Mutations in an antibody Fv against a Lactobacillaceae heme-binding protein

The starting design is an antibody Fv modelled against a heme-binding protein from Lactobacillaceae, its light chain lying across a helical face and its heavy chain reaching a neighbouring strand and loops. All structures here are computed, and every effect on binding is a judgement drawn from a model's assessment of the interface, with nothing measured.

Target sequence: MTKYVQNRQDITLVLASQMISYGIKQATANNVQVSISVINMSGKLKAFVQMDDAAPVSVQVAIDKATSAVLLQDDSGVFESFVNDGQPAMMTTPGVLPLRGGVPIRINNSIIGAVGVSGSTSEGDLALSRSIAIYANKLIEDNQ

Starting design: VH: EVQLVESGGGLVQPGGSLRLSCAASGFKNKGYAQHWVRQAPGKGLEWVAAIGLRFRPTYYADSVKGRFTISADTSKNTAYLQMNSLRAEDTAVYYCSRETNTGTQSVWGQGTLVTVSS VL: DIQMTQSPSSLSASVGDRVTITCRASQDIFDLLAWYQQKPGKAPKLLIYSAELLSSGVPSRFSGSRSGTDFTLTISSLQPEDFATYYCQQQSYRTFTFGQGTKVEIK

Structure prediction before any mutation:
């Protein structure tokens, strides 16, 4: 049977909002000021926060990290590794930022969106984005 | 039902080589990472290596770096640990584990014994 | 090079006791810490992840907490099936180091 259309799951506002709230709590507990973005499966901003002392540059960078995770269908840090490990020409890839801190939200073999964090160290941005993604998956599991 | 099954353990002399396999079944996706964790007799857990299953970045504990190589074959849904220049202190039960949608090592195999002895 | 210092290395307790086990990370790992239970001859079982989140099917008597780089696993009322060895594991970045383990034995 030929299928001309397919169903895809996408992140809801309820989940995105809870991810933002959790991210602020974790950033506060770690004494960092960050921007946090949630990007849907269309690559568009679903929810966003800039903590009051997060540098202005963190706004677009948080968005671009999460967008990159959706476009790559993987952590943005994987692309950072390609660039740093001898493929610098990949920095010219349109729409993808080679910086860690963008993490997709997965259900089985599908991605439903991504989270991006910017404003702390590169390691801290990754740790926060992973923590938020793990929390999102717990909320999904508990609701089933 | 999701399962991980290790194989390839056995007895090997110091300086020898051995290749471990971790066959995965029942998974709907490849997950984020496959890990190897070992436990020497009567000792604690020691993380050994990980491989990301989509773009294949590899990570190693300092104790095995340069001697062990982790790899994966997506067509066989199997990860491997190539162990070279084996030492007595590599004697352990080797577990494979996989990160799931919760982003943690929540699925484990039952382990395969590697004994390095003359 | 993140080291996890787990204490105590062993403890004796009776059924019904409150048990606490601690891990200290050598550097900031945010909340990316898991706790595992292992019984002899068996693979480890995930109890807690992200420092405080309970894994599915794990009894509510298990809890985790964090203060900076200090992490605590608590069993509020020890049951016979809880006599085992417990490990913390940091899950930040590129390495996934375990603590040395804590054996919980019957008194």
């Amino acid at each position: 049977m030929t299928k001309y259309v397919q169903n895809r799951q996408d992140i809801t506002l309820v989940l995105a909002s809870q991810m933002i709230s959790y991210g602020i709590k974790q950033a506060t507990a770690n004494n960092v000021q960050v921007s946090i973005s949630v990007i849907n499966m269309s690559g568009k901003l679903k929810a966003f926060v800039q903590m009051d002392d997060a540098a202005p540059v963190s706004v677009q960078v948080a968005i671009d990290k999460a967008t990159s995770a959706v476009l790559l269908q993987d952590d943005s840090g994987v692309f950072e590794s390609f660039v740093n490990d001898g493929q610098p020409a990949m920095m010219t890839t349109p729409g993808v930022l080679p910086l860690r801190g963008g993490v997709p939200i997965r259900i089985n073999n599908s991605i439903i969106g991504a989270v991006g964090v910017s404003g702390s160290t590169s390691e801290g941005d990754l740790a926060l984005s992973r923590s938020i993604a793990i929390y999102a998956n717990k909320l999904i599991e508990d609701n089933q | 039902e999701v399962q991980l099954v290790e194989s390839g353990g056995g007895l090997v002399q110091p300086g020898g080589s051995l290749r471990l396999s971790c066959a995965a079944s029942g998974f709907k996706n490849k997950g984020y990472a496959q890990h190897w964790v070992r436990q020497a007799p009567g000792k604690g857990l020691e993380w050994v290596a990980a491989i990301g299953l989509r773009f294949r970045p590899t990570y190693y504990a300092d104790s095995v770096k340069g001697r062990f190589t982790i790899s994966a074959d997506t067509s066989k849904n199997t990860a491997y640990l190539q162990m070279n220049s084996l030492r007595a202190e590599d004697t352990a039960v080797y577990y494979c584990s996989r990160e799931t949608n919760t982003g943690t090592q929540s699925v484990w195999g039952q382990g395969t014994l590697v004994t390095v002895s003359s | 090079d993140i080291q996890m210092t787990q204490s105590p290395s062993s403890l004796s307790a009776s059924v019904g006791d409150r048990v606490t086990i601690t891990c200290r990370a050598s550097q900031d790992i945010f909340d990316l810490l898991a706790w595992y239970q292992q019984k002899p001859g068996k693979a480890p079982k995930l109890l807690i992840y992200s420092a405080e989140l309970l894994s599915s099917g794990v009894p509510s008597r298990f809890s985790g907490s964090r203060s900076g780089t200090d992490f605590t696993l608590t069993i509020s009322s020890l049951q016979p099936e809880d006599f085992a060895t417990y490990y913390c594991q940091q899950q930040s970045y590129r390495t996934f180091t375990f603590g040395q383990g804590t054996k919980v034995e019957i008194k």

Numbering is sequential along each chain. H: and L: mark the binder's heavy and light chains, and residues without a prefix belong to the target.

In CDR-L1, L:Phe30 rests against Asn30, Gly124, Ala127 and Leu128, while L:Asp31 hydrogen bonds to Tyr22 and Ser131. Further along the helical face, L:Tyr49 meets Ile134 and CDR-L2 meets Lys138. The heavy chain places H:Tyr32 on the strand residue Arg106 and H:Phe55 against Asp74, Val78 and Phe82. Each candidate is built on, and compared with, the best design so far, called the baseline.

The first candidate, L:D31I in CDR-L1, comes out far behind in the prediction. The aspartate hydrogen bonds to Tyr22 and Ser131, whereas with isoleucine the model cannot place the binder with confidence, so there are no new contacts to read. A branched hydrocarbon cannot accept hydrogen bonds from those two hydroxyls, which may be the problem.

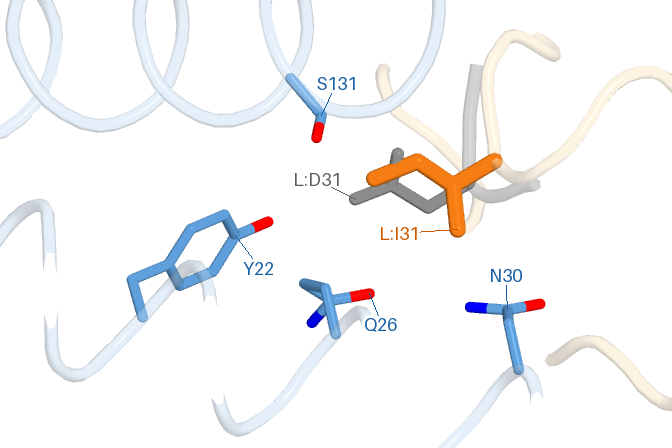
L:D31I is shown with the old side chain in gray, the new one in orange, and target residues Tyr22, Gln26, Asn30 and Ser131 in blue. Only one of the repeated predictions is pictured each time, with dashes for its possible hydrogen bonds; the discussion ignores those that don't recur across predictions.

Combining H:Y32N in CDR-H1 with H:T102Y in CDR-H3 leaves predicted binding about the same. H:Asn32 gives up the tyrosine's contact with Arg106 and only grazes Asp74. H:Tyr102 lies against Ile134 and Asn137 and hydrogen bonds to Glu141, all of which the threonine merely brushes. A loss and a gain may cancel, or neither may matter much. The baseline stays.

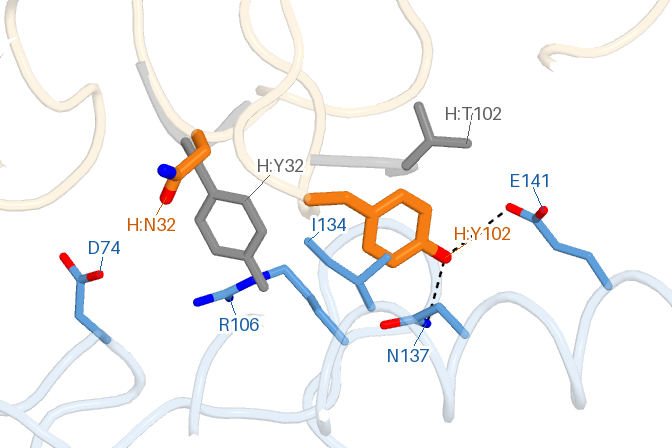
H:Y32N and H:T102Y are shown near Asp74, Arg106, Ile134, Asn137 and Glu141, with the old binder laid onto the new pose.

With L:D31L and the CDR-L3 mutation L:R94N, predicted binding is weaker. Leucine leans on Gln26 in place of the aspartate's hydrogen bonds to Tyr22 and Ser131, and neighbouring L:Phe30 loses Leu128. L:Asn94 removes a positive charge near Arg100 but makes little contact. The lost hydrogen bonds are a plausible cause, though the mutations cannot be separated.

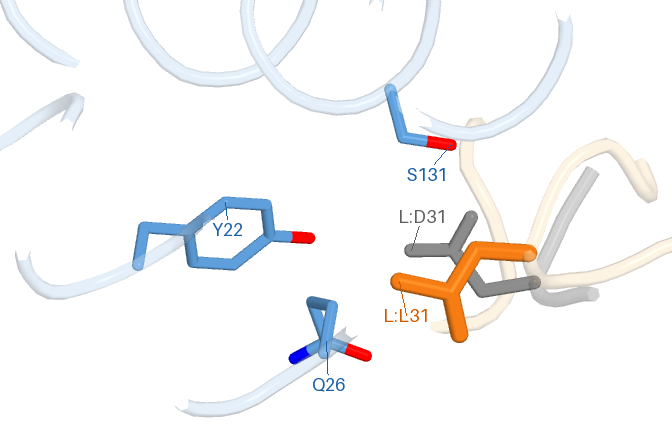
L:D31L is shown beside Tyr22, Gln26 and Ser131.

L:F30W comes out ahead in the prediction and becomes the baseline. Tryptophan keeps the phenylalanine's contacts with Asn30, Gly124, Ala127 and Leu128 and extends to Ala27 and Val32. Nearby, L:Asp28 gains a hydrogen bond to Asn30. Small side chains such as glycine and alanine leave room on a helix surface, and the larger indole probably fills this mostly nonpolar patch between helices more completely.

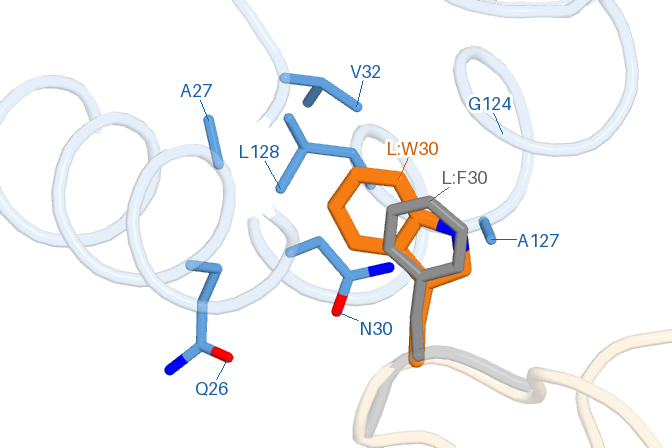
L:F30W is shown among Gln26, Ala27, Asn30, Val32, Gly124, Ala127 and Leu128.

The prediction puts L:D31K behind this new baseline. Lysine lies against Gln26 and makes neither of the aspartate's bonds to Tyr22 and Ser131. CDR-L2 also loses its contact with Tyr135 and its backbone bond to Lys138. Polarity alone seems insufficient at this position: lysine is long and can only donate hydrogen bonds, where aspartate is short and accepts them.

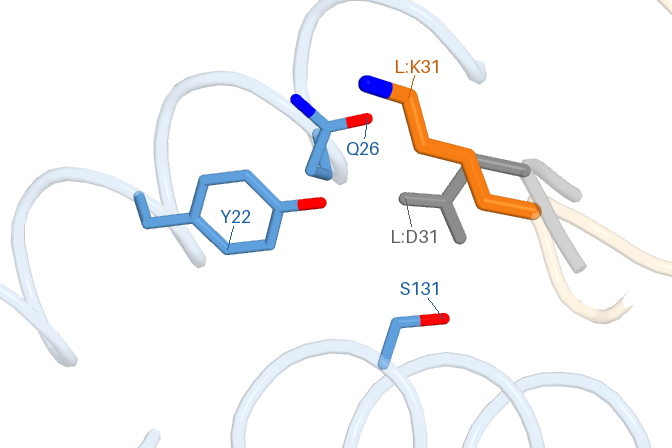
L:D31K is shown next to Tyr22, Gln26 and Ser131.

Changing CDR-L2 with L:L53D and L:L54H weakens predicted binding. L:Leu53 sits against both Tyr135 and Lys138, but aspartate retains only the lysine, and no salt bridge appears despite their opposite charges. L:His54 has no lasting contact, so the backbone hydrogen bond from that position to Lys138 is gone as well. Either loss could contribute.

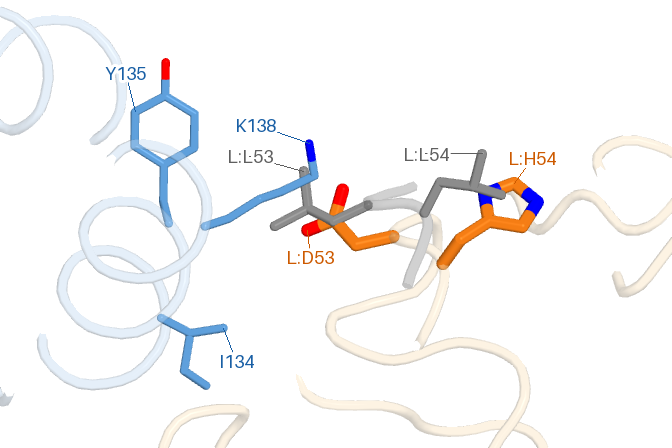
L:L53D and L:L54H are shown with Ile134, Tyr135 and Lys138.

For H:N101Y in CDR-H3 together with L:D31N, predicted binding is stronger, and both mutations enter the baseline. H:Tyr101 settles against Asn137 and Glu141, which the asparagine hardly reaches in the previous baseline. L:Asn31 preserves the bonds to Tyr22 and Ser131 and adds packing and a hydrogen bond with Gln26. An amide is about the size of a carboxylate but can donate as well as accept, which may suit this polar cluster. How the gain divides between the mutations is unknown.

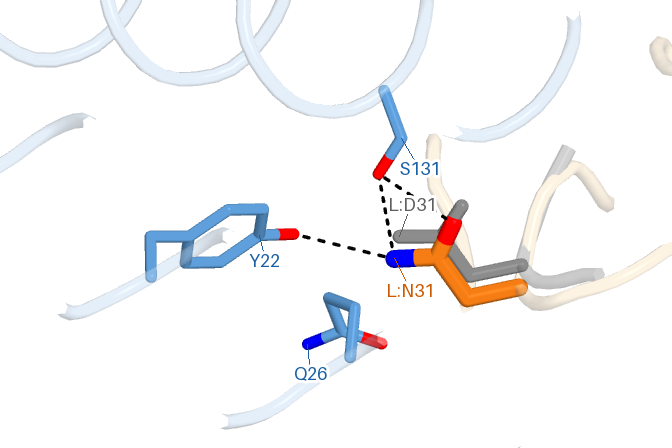
L:D31N is shown with Tyr22, Gln26 and Ser131.

L:L53T falls behind in the prediction. The shorter threonine keeps Lys138 but loses the leucine's contact with Tyr135, as aspartate does. Elsewhere, L:Asn31 loses its bond to Gln26, and a salt bridge forms between H:Glu99 and Arg130. This single mutation suggests that the position needs enough nonpolar reach to meet the tyrosine ring.

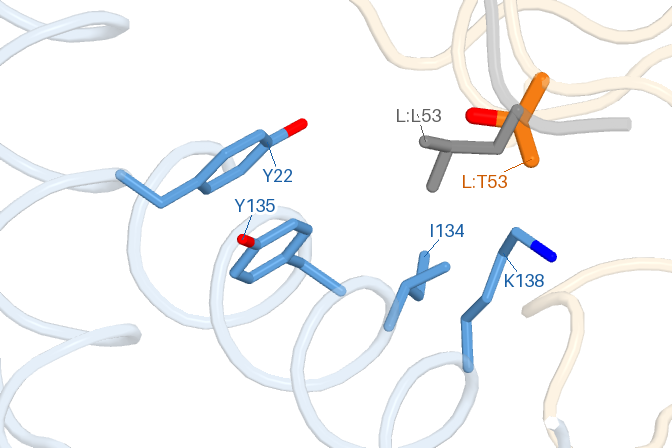
L:L53T is shown near Tyr22, Ile134, Tyr135 and Lys138.

H:K28R in CDR-H1 comes out level in the prediction and is not kept. Lysine just grazes Asn109, and arginine does the same to Asn108 and Asn109. Swapping one long, positive side chain for another probably matters little at the rim of the interface.

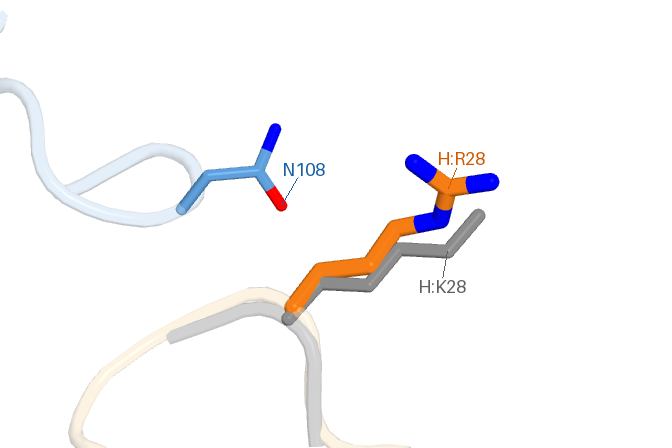
H:K28R is shown near Asn108.

Predicted binding is also essentially unchanged by H:Y32F with H:Y101F. The phenylalanines reproduce the tyrosines' contacts, H:Phe32 with Arg106 and H:Phe101 with Asn137 and Glu141. Whatever these positions contribute appears to come from the rings, with little need for the hydroxyls. The baseline keeps both tyrosines.

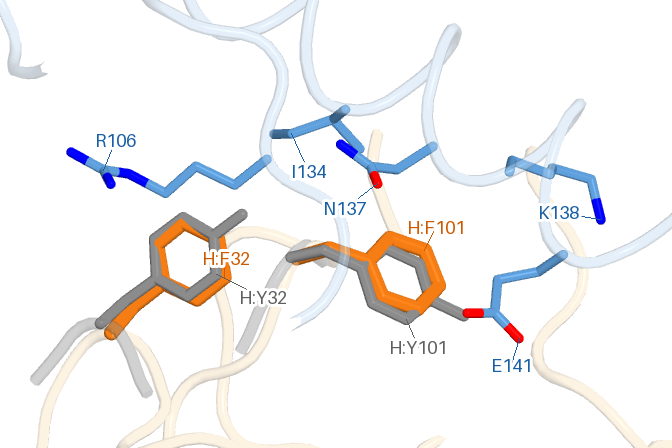
H:Y32F and H:Y101F are shown with Arg106, Ile134, Asn137, Lys138 and Glu141.

With H:E99W in CDR-H3, predicted binding is much weaker. The glutamate only skims Arg130, and tryptophan finds no stable contact at all. CDR-H1 meanwhile loses its contacts with Arg106, Asn108 and Asn109, and H:Tyr101 picks up Arg106. The bulky ring may disturb the heavy-chain loops, and removing a negative charge near an arginine may add to the cost.

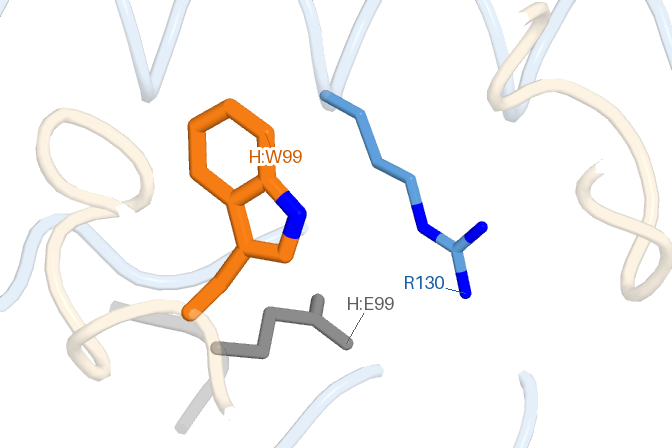
H:E99W is shown near Arg130.

L:D28G in CDR-L1 leaves the candidate behind in the prediction. The aspartate's hydrogen bond to Asn30 disappears with its side chain, and L:Asn31 loses its bond to Gln26. Glycine also makes a backbone more flexible, so it may loosen the loop that presents L:Trp30 and L:Asn31.

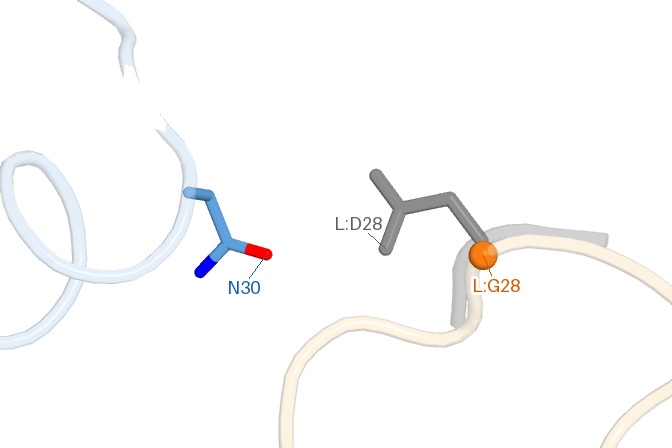
L:D28G is shown beside the target's Asn30.

H:R54K in CDR-H2 makes no real difference to predicted binding and is set aside. Arginine lies against Arg106, bringing like charges together, while lysine instead hydrogen bonds to the backbone of Gln73. Neither arrangement appears to have an advantage.

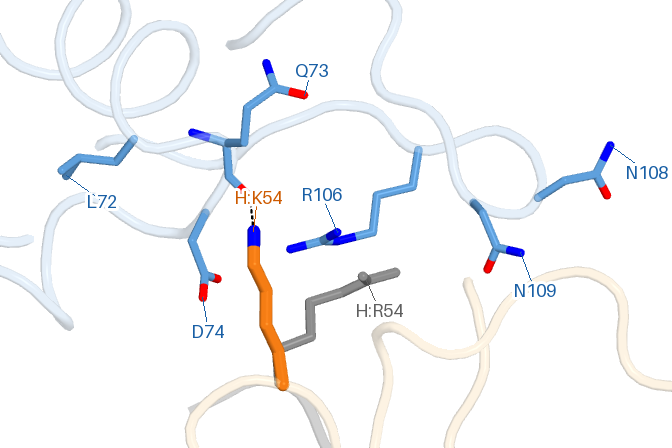
H:R54K is shown with Leu72, Gln73, Asp74, Arg106, Asn108 and Asn109.

The candidate carrying L:D28Y and L:N31L lands far behind in the prediction. L:Tyr28 still hydrogen bonds to Asn30, but L:Leu31 merely touches Ser131, giving up the asparagine's bonds to Tyr22, Gln26 and Ser131. On either side, L:Trp30 loses Leu128 and L:Leu32 loses Ser131. The leucine is the likelier cause, given the earlier hydrophobic replacements there, although the tyrosine is not tested alone.

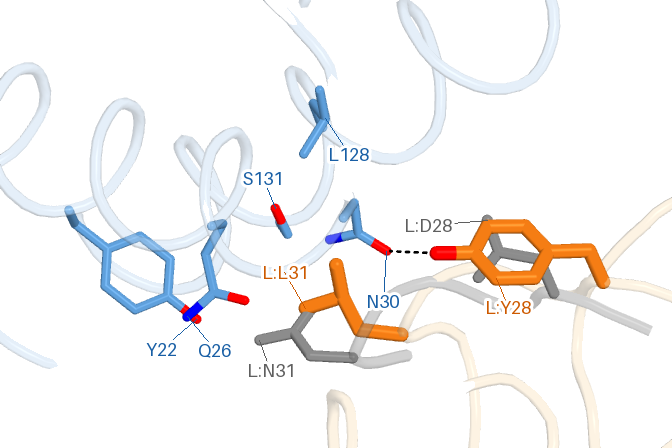
L:D28Y and L:N31L are shown with Tyr22, Gln26, Asn30, Leu128 and Ser131.

Predicted binding weakens when L:W30N is paired with L:S50A in CDR-L2. L:Asn30 hydrogen bonds to the target's Asn30 and touches Ala127, leaving the rest of the tryptophan's patch uncovered, and L:Asp28 loses its own bond to Asn30. Alanine, like serine, only brushes Tyr22 and Ile134. The lost nonpolar packing is the more probable explanation, in keeping with the earlier gain from enlarging this ring.

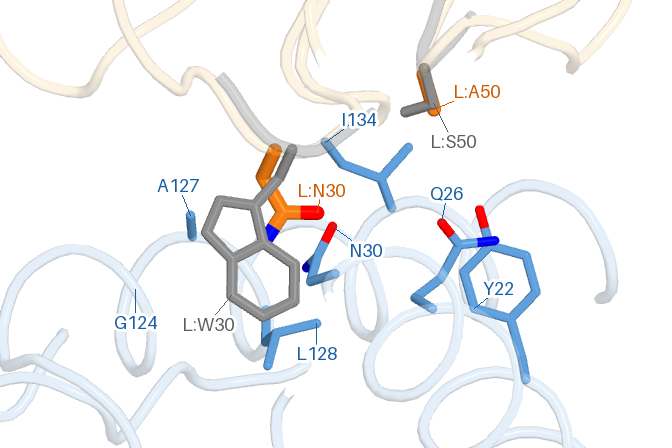
L:W30N and L:S50A are shown with Tyr22, Gln26, Asn30, Gly124, Ala127, Leu128 and Ile134.

L:Y49W in the framework and L:Y93W in CDR-L3 together give much weaker predicted binding. L:Trp49 keeps Ile134 and adds Lys138, and L:Trp93 lies on Glu123 just as the tyrosine does, so their own contacts do not explain the drop. Elsewhere, L:Asp28 loses Asn30, L:Leu53 loses Tyr135 and H:Arg54 no longer packs against Arg106, which hints that the larger rings shift the fit.

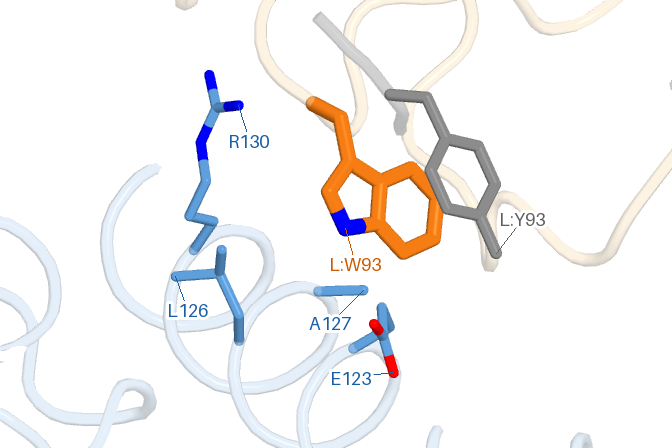
L:Y93W is shown near Glu123, Leu126, Ala127 and Arg130.

H:G103Y in CDR-H3 comes out behind in the prediction. Glycine sits at the edge of contact with Arg130 and Ile134, while tyrosine presses against Val103 and Ile134, and H:Arg54 trades Arg106 for the backbone of Gln73. These contacts give no clear reason for the result. The loop may need glycine's small size or backbone freedom.

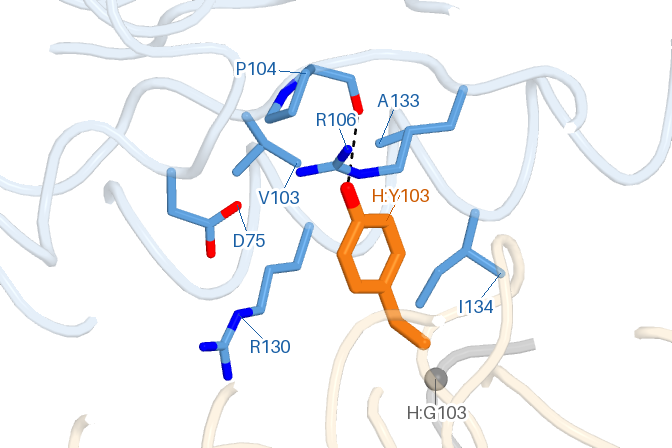
H:G103Y is shown with Asp75, Val103, Pro104, Arg106, Arg130, Ala133 and Ile134.

The best design overall carries L:F30W, L:D31N and H:N101Y. It comes out far ahead of the starting design in the prediction, and its interface is modelled with confidence.

Final design: VH: EVQLVESGGGLVQPGGSLRLSCAASGFKNKGYAQHWVRQAPGKGLEWVAAIGLRFRPTYYADSVKGRFTISADTSKNTAYLQMNSLRAEDTAVYYCSRETYTGTQSVWGQGTLVTVSS VL: DIQMTQSPSSLSASVGDRVTITCRASQDIWNLLAWYQQKPGKAPKLLIYSAELLSSGVPSRFSGSRSGTDFTLTISSLQPEDFATYYCQQQSYRTFTFGQGTKVEIK

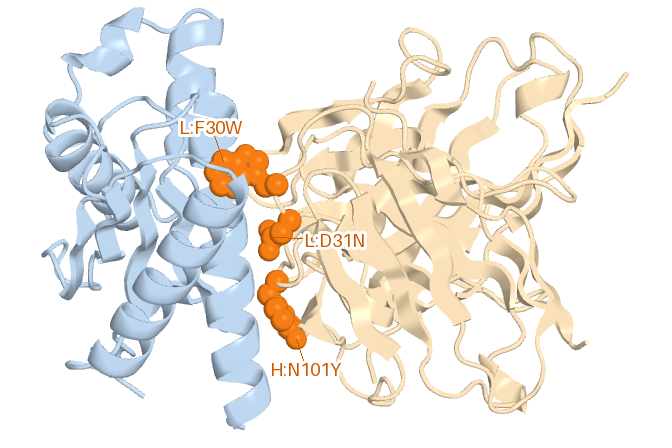
The whole final complex is shown with the target in pale blue, the binder in pale orange and the side chains that differ from the start as orange spheres.

Against this target, the predictions favor an interface anchored by CDR-L1 on the helical face. Light-chain position 30 does best with a large aromatic, tryptophan above phenylalanine, covering Ala27, Val32, Gly124, Ala127 and Leu128. Position 31 suits a short hydrogen-bonding side chain, asparagine or aspartate, facing Tyr22 and Ser131, with asparagine also reaching Gln26. Every candidate with isoleucine, leucine or lysine there falls behind. Supporting these are L:Asp28, bonded to Asn30, and L:Leu53, long and nonpolar enough to meet Tyr135 as well as Lys138.

On the heavy chain, the predictions are compatible with either tyrosine or phenylalanine at position 101, against Asn137 and Glu141, though the ring's separate benefit is unproven. They tolerate conservative swaps at heavy-chain positions 28, 32 and 54. They argue against glycine at L:Asp28, short polar replacements for L:Leu53, bulky aromatics at H:Glu99 or H:Gly103, and enlarging L:Tyr49 and L:Tyr93 together. Added bulk is most clearly favored on the nonpolar patch between the helices, with the hydrogen bonds beside it kept intact.